# Fitting a nanobody to a Leptonema response regulator receiver protein

The site on this Leptonema response regulator receiver protein posed a problem of mixed chemistry. Its loops and helices placed hydrophobic side chains beside acidic ones, and a binder that covers the former risks stripping water from the latter.

Target sequence: MQAKFLICDDQKIRVQEIRQFLGANPKYTIVETFTNGREVADWVKRNPGKADVLILDIIMPVMDGYAAFFEIKQADPKLKVYFVSVENSPPLVKELAAQGAVGFSPKPLDRDKFVEKIKQIVGF

Starting nanobody: QVQLQESGGGLVQSGGSLRLSCAASRNSNGYYYMGWYRQAPGNQRELVASIFFSGITIYVDSVKGRFTISRDIAENTVYLQMNSLNPEDTAVYYCKGDYREDDDYEEYWGKGTQVTVSS

The two are predicted to dock like this:
């Protein structure tokens, strides 16, 4: 069993943090990382089915994560999208879930809670 | 430094309308997320409406269909049009701006404007 991850966050330190948290599980592979919503949305359009989970920030340059999410769902409806963000208001979290997000973690990211939620989503 | 200044609050009768404005002191070359929050006495501050850099908007359920958030990028101003007001909308309304440029993250709040809706 293997799970393939994409990471999209404009802050390099957040990308490395998420790599480290996911990297503790040898069954997880990081396929690609991105710094804005346009990059990840375009990649998914060109590479449908090449990843299992996208870890996605919301507040980013060029294209925010909310806009990217809608394009991604059109391009690869099976890609699971998990949000991480400093913006964590209940109406936003409810909206993301209603639109099909598989999870949400607030920043700053709690390693144990994040990893536990990822295990629940992918099954390992 | 970005400073946010709200205006447009006041006293209005139930069923009335108000338009809040939030002017930022300078433009940012980064990207932003802006929102209106409110706080009634004895309650925690809550999101009312927000607008993303992309222009996508989010509303709390109790104001959907009655409130509209919008912005004028050239004037660095965000608006909240509030229609069909009822007494439950009475609160201090705060503007919030989240700006990110490169690796820097800055959060700004206005000082608030009172909205009072009488029966």
């Amino acid at each position: 069993m293997q799970a393939k991850f994409l990471i999209c966050d404009d802050q390099k330190i957040r990308v490395q943090e998420i790599r480290q948290f996911l990297g503790a599980n040898p069954k997880y592979t990081i396929v690609e990382t991105f710094t804005n919503g346009r990059e990840v949305a375009d990649w998914v359009k060109r590479n449908p089915g090449k990843a299992d989970v996208l870890i996605l920030d919301i507040i980013m340059p060029v294209m925010d994560g909310y806009a990217a999410f809608f394009e991604i769902k059109q391009a690869d409806p099976k890609l699971k999208v998990y949000f991480v963000s400093v913006e964590n208001s209940p109406p936003l979290v409810k909206e993301l879930a209603a639109q099909g997000a598989v999870g949400f973690s607030p920043k700053p990211l709690d390693r144990d809670k994040f990893v536990e939620k990822i295990k629940q989503i992918v099954g390992f | 430094q970005v400073q946010l200044q709200e205006s447009g609050g006041g006293l209005v009768q139930s069923g009335g309308s108000l338009r809040l404005s939030c002017a930022a002191s300078r433009n940012s070359n980064g990207y932003y997320y802006m929102g209106w929050y409110r706080q009634a006495p004895g309650n925690q501050r809550e999101l009312v409406a927000s607008i993303f850099f992309s222009g996508i908007t989010i509303y709390v359920d109790s104001v959907k269909g009655r409130f509209t958030i919008s912005r004028d990028i050239a004037e660095n101003t965000v608006y909240l049009q509030m229609n069909s007001l009822n007494p439950e909308d009475t609160a201090v309304y705060y503007c919030k701006g989240d700006y990110r440029e490169d690796d820097d993250y800055e959060e700004y709040w206005g000082k608030g404007t009172q909205v009072t809706v009488s029966s």

All structures and outcomes here were computed, and none was confirmed by experiment. Numbering runs sequentially along each chain and follows no antibody scheme. Residues belong to the binder unless identified as the target's.

## 1. D98H

According to the prediction, D98H made the binder better at holding the target. In CDR3, D98 had placed its negative charge close to target E87. Histidine instead hydrogen-bonded to that glutamate and packed against target I59 and V86, so the gain probably came from turning a repulsion into an attraction. This design became the incumbent, the best so far and the base for further edits.

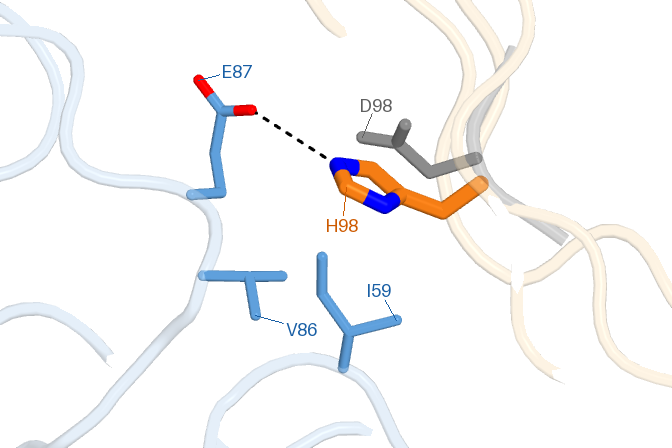
D98H beside target I59, V86 and E87, with the old side chain gray, the new one orange and target residues blue. The close-ups each come from a single predicted structure, whose polar contacts are dashed; some don't hold up in repeat predictions, and the text doesn't count them.

## 2. I58F/Y105T

I58F/Y105T seemed to help predicted binding greatly. In CDR2, phenylalanine kept isoleucine's contacts with target P91, L92 and E95 but left target Y66. In CDR3, Y105 had rested on target V86, whereas threonine only grazed target Q11. R100 gained a hydrogen bond to the backbone of target D10, while other contacts lapsed, including Y33's bond to target E87. A broad ring may suit that helical surface, but neither edit could be credited alone. Both were carried forward.

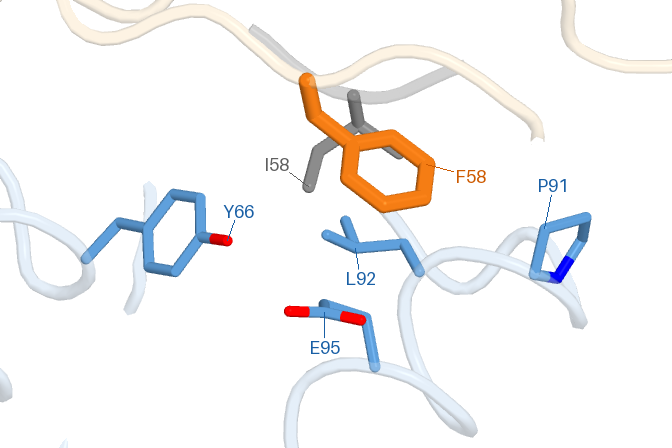
I58F with target Y66, P91, L92 and E95.

## 3. F58R

Introducing F58R brought a steep decline in modelled binding. The ring had lain against target P91, L92 and E95, but the arginine design could not be placed reliably, leaving no new contacts to interpret. Presumably a flexible, charged side chain suited this largely nonpolar patch poorly. F58 stayed.

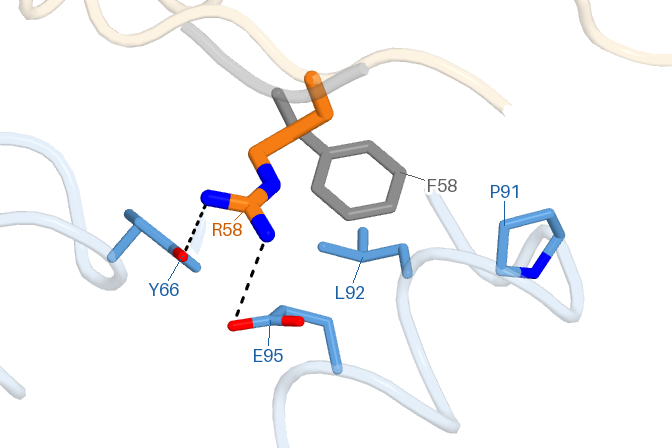
F58R with target Y66, P91, L92 and E95.

## 4. Y33L

For Y33L, the predicted outcome was a large loss of affinity. Leucine at this CDR1 position still touched target I59 and E87, as tyrosine had. Framework Y37 gained a hydrogen bond to target S89, and R100 lost its bond to the backbone of target D10. Those small shifts did not explain so large a loss. The incumbent stood.

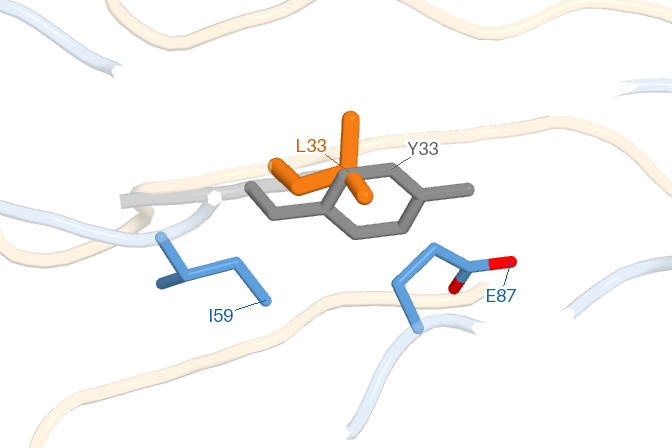
Y33L beside target I59 and E87.

## 5. S54P

Following S54P, the binder was expected to hold the target far less tightly. In CDR2, S54 had hydrogen-bonded to target D64 through both backbone and side chain. Proline, which has neither an amide hydrogen nor a hydroxyl, made no lasting contact, and I56 came off target F70. A new backbone bond from F53 to target D64 apparently could not compensate, and serine was kept.

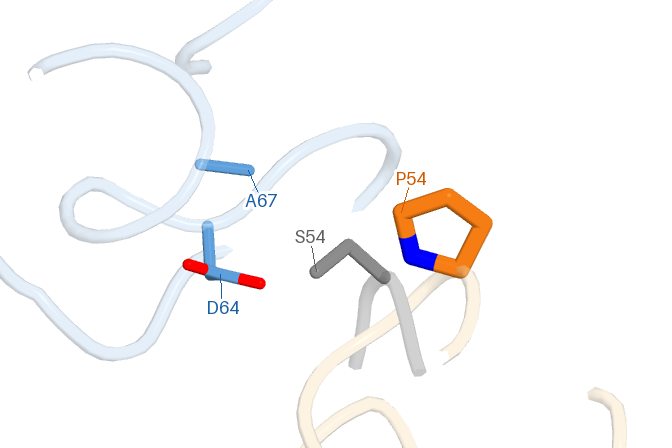
S54P near target D64 and A67.

## 6. Y32L/R100K

The computed effect of Y32L/R100K on binding was favorable. Leucine in CDR1 covered target I59, M60 and P61, as tyrosine had. Lysine in CDR3 kept the salt bridge to target D10, giving up arginine's bond to that residue's backbone and its contact with target Q11. Meanwhile Y33 regained its hydrogen bond to target E87, H98 packed against that glutamate, and F52 reached target I59. The benefit may have come from these neighbors settling more closely. This design became the incumbent.

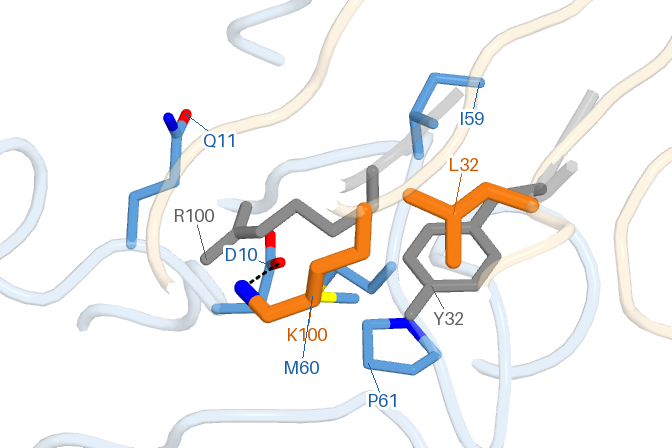
Y32L/R100K with target D10, Q11, I59, M60 and P61.

## 7. L32F/Y33Q

By the prediction, L32F/Y33Q left the binder much worse at holding the target. Glutamine reproduced tyrosine's contacts, including the hydrogen bond to target E87, but phenylalanine lost target M60. F52 and I56 shed some packing, and H98 lost its own bond to target E87. The CDR1 pair may have unsettled the other loops, and it was dropped.

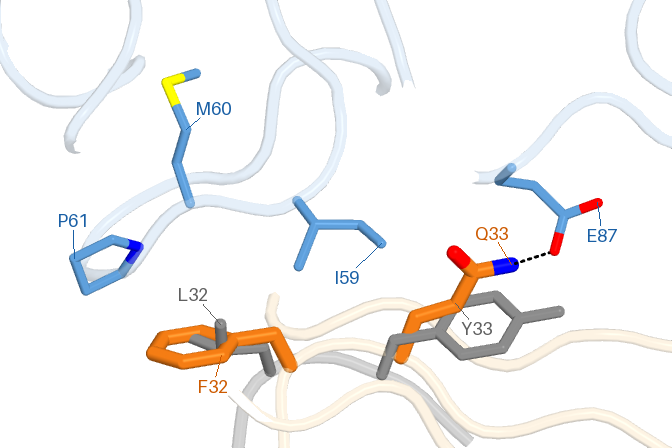
L32F/Y33Q with target I59, M60, P61 and E87.

## 8. F53E/S54R

F53E/S54R appeared to hurt modelled binding badly. F53 had covered target P61 and V62; glutamate left the proline and lay against target D64, a like charge. Arginine reached target V62, M63 and A67 and kept the backbone bond to target D64, but lost serine's side-chain bond. Either change could have outweighed the added contacts, and neither was kept.

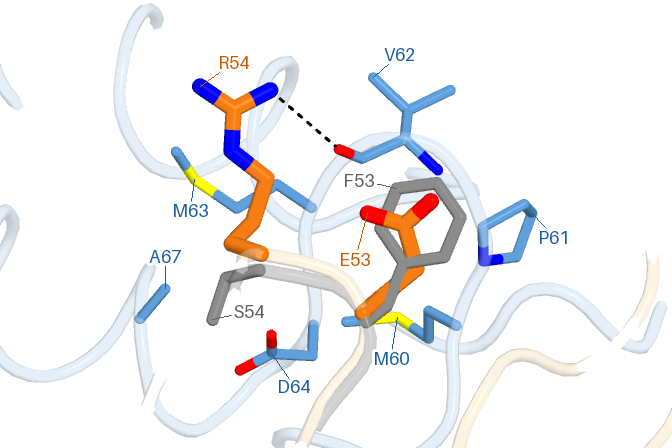
F53E/S54R with target P61, V62, M63, D64 and A67.

## 9. Y33E/H98T

With Y33E/H98T came a sharp decline in predicted binding. Both new side chains still touched target I59, but neither packed against or hydrogen-bonded to target E87. Y31 also took over part of L32's patch. Removing partners from the target glutamate while adding a nearby acid was the likely cost. The incumbent held.

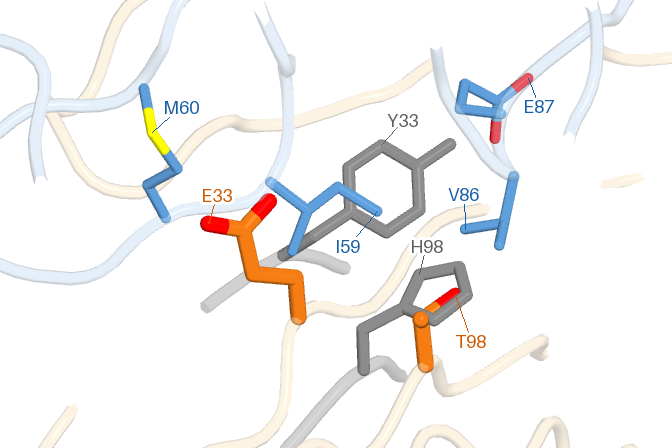
Y33E/H98T with target I59, M60, V86 and E87.

## 10. S54N/D104L

The prediction for S54N/D104L was a loss of affinity. Asparagine kept the main-chain bond to target D64 and added packing on target M63, D64 and A67, but its side chain bonded to the aspartate's backbone. In CDR3, position 104 only brushed target Q11 either way. Serine's hydroxyl may be the better partner for the carboxylate, though the pair did not isolate this. Both edits were discarded.

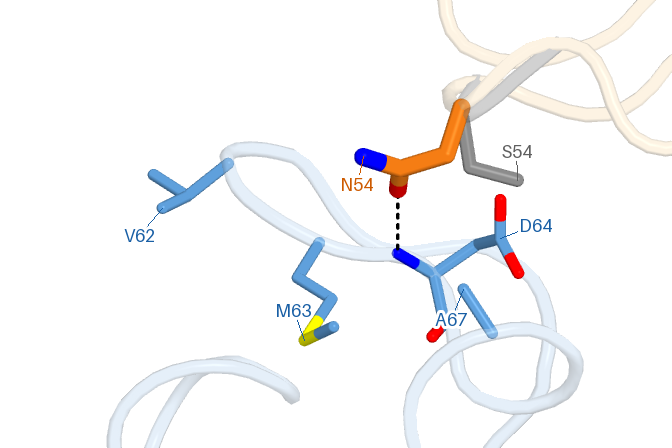
S54N among target V62, M63, D64 and A67.

## 11. F52Y/I56L

After F52Y/I56L, the nanobody was predicted to bind less tightly. In CDR2, F52 had nestled among target I58, I59, D64, Y66 and L92, and tyrosine kept all but the last. Leucine matched isoleucine's contacts with target Y66, A67 and F70. The added hydroxyl or the shifted branching could have spoiled a close fit, and the incumbent remained.

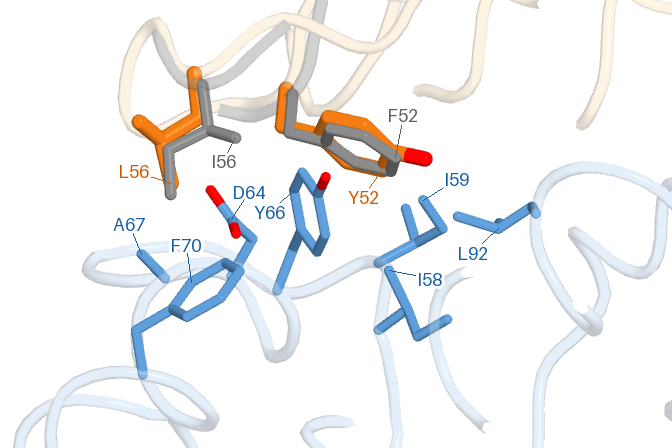
F52Y/I56L with target I58, I59, D64, Y66, A67, F70 and L92.

## 12. F58L/T105P

F58L/T105P had an unfavorable effect on computed binding. Leucine held target L92 and E95 but lost target P91, which framework L47 picked up. Proline packed against target I59, which threonine had only skimmed, and F52 lost target D64. This fitted a preference for a ring at 58, although proline may have contributed. Neither edit was retained.

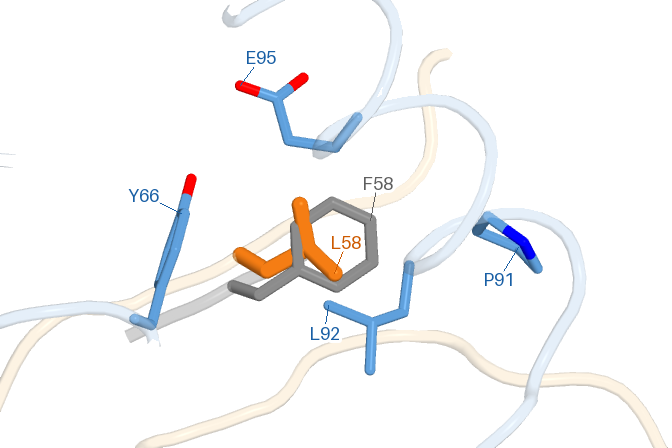
F58L with target Y66, P91, L92 and E95.

## 13. D103N

According to the prediction, D103N made the binder about as good at holding the target as before. This CDR3 aspartate had only glancing contact with target D10 through I13, and asparagine merely brushed target Q11. The charge seemed to matter little at the rim, and the incumbent kept D103.

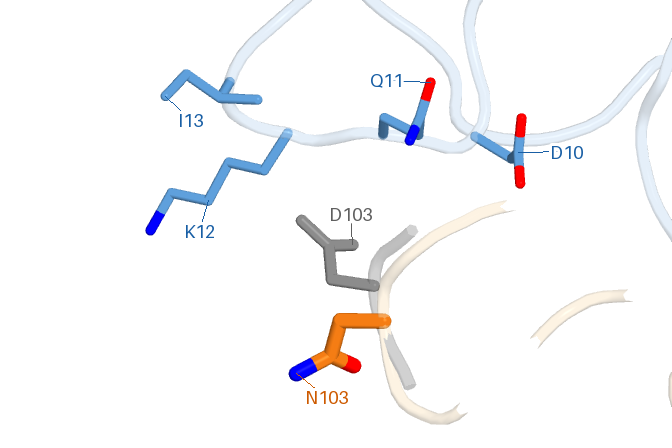
D103N near target D10, Q11, K12 and I13.

## 14. F53W/K96L

F53W/K96L seemed to damage predicted binding severely. Tryptophan still covered target P61 and V62 but lost the backbone bond to target D64. In CDR3, leucine removed K96's salt bridge to target E87, and H98's hydrogen bond there went too. Leaving that acid without a countercharge was a plausible cause, though not separable from the bulkier ring. The pair was dropped.

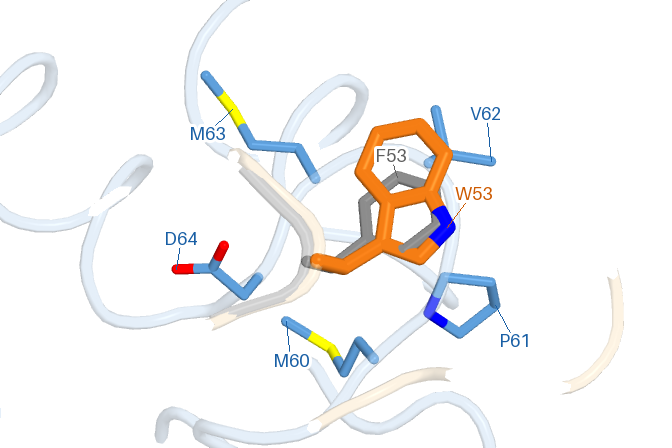
F53W along target M60 through D64.

## 15. F58E/K96R

Introducing F58E/K96R gave a large decline in expected binding. No dependable pose emerged, so the fate of the packing on target P91, L92 and E95 and of the salt bridge to target E87 was unknown. Arginine preserved the charge at 96, making the acid at 58 the likelier culprit on chemical grounds alone. The incumbent stood.

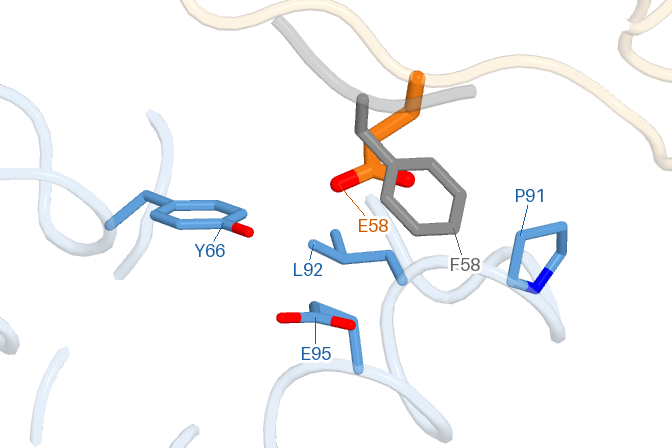
F58E with target Y66, P91, L92 and E95.

## 16. L32S/D103N

For L32S/D103N, the computed outcome was a large loss of affinity. Leucine had covered target I59, M60 and P61, whereas serine scarcely reached that loop. Y33's hydrogen bond and H98's packing at target E87 also disappeared, while N103 stayed peripheral. Since D103N alone had changed little, the loss pointed to the missing hydrophobic bulk at 32. Neither edit was kept.

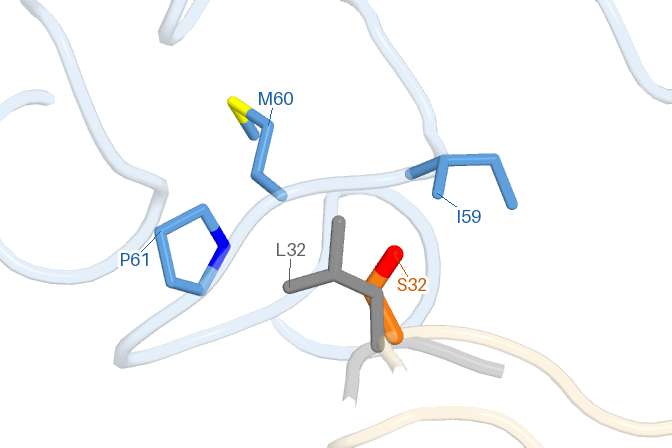
L32S beside target I59, M60 and P61.

## 17. F53I/S54D

Following F53I/S54D, the binder was modelled as gripping far less tightly. Isoleucine kept only target P61, losing target V62. The hydrogen bonds from both positions to target D64 vanished, and D54 set its own negative charge beside that acid. Repulsion probably compounded the lost packing, and the incumbent was unchanged.

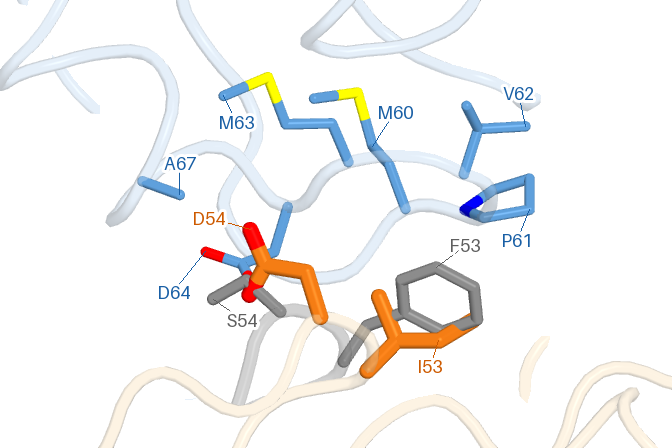
F53I/S54D with target P61, V62, M63, D64 and A67.

## 18. F52Q

The predicted effect of F52Q on binding was strongly unfavorable. Glutamine retained target D64 and Y66 but lost the aliphatic target residues I58, I59 and L92. I56 also left target F70, and H98 disengaged from target E87, suggesting that the ring had seated much of the interface. F52 stayed.

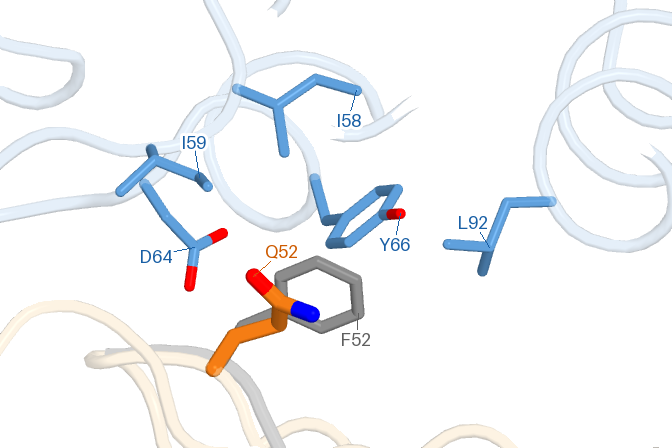
F52Q among target I58, I59, D64, Y66 and L92.

## What the target wanted

The best overall was design 6, carrying Y32L/I58F/D98H/R100K/Y105T. It was predicted to bind far better than the start, with a confidently modelled interface.

Final sequence: QVQLQESGGGLVQSGGSLRLSCAASRNSNGYLYMGWYRQAPGNQRELVASIFFSGITFYVDSVKGRFTISRDIAENTVYLQMNSLNPEDTAVYYCKGHYKEDDDTEEYWGKGTQVTVSS

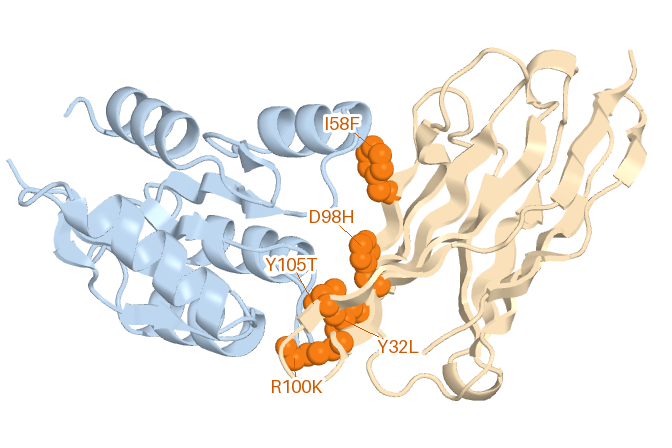
The whole final complex, with the target pale blue, the binder pale orange and side chains that differ from the start as orange spheres.

The predictions favored hydrophobic cover from CDR1 and CDR2: L32 and F53 along target I59 to V62, F52 among target I58, I59, Y66 and L92, I56 against target Y66, A67 and F70, and F58 on target P91, L92 and E95. They also favored partners for the target's acids: Y33, Y37, K96 and H98 around target E87, serine at 54 bonding to target D64, and a positive residue at 100 for target D10. Single edits supported the choices at 33, 52, 54, 58 and 98, while the others rested on paired edits or contacts alone.

The predictions argued against acids facing target D64 or E87, polar or charged replacements at 32, 52 and 58, proline at 54, and loss of the tyrosine at 33. Even conservative swaps within this core tended to fare worse, whereas the rim tolerated losing the charge at 103.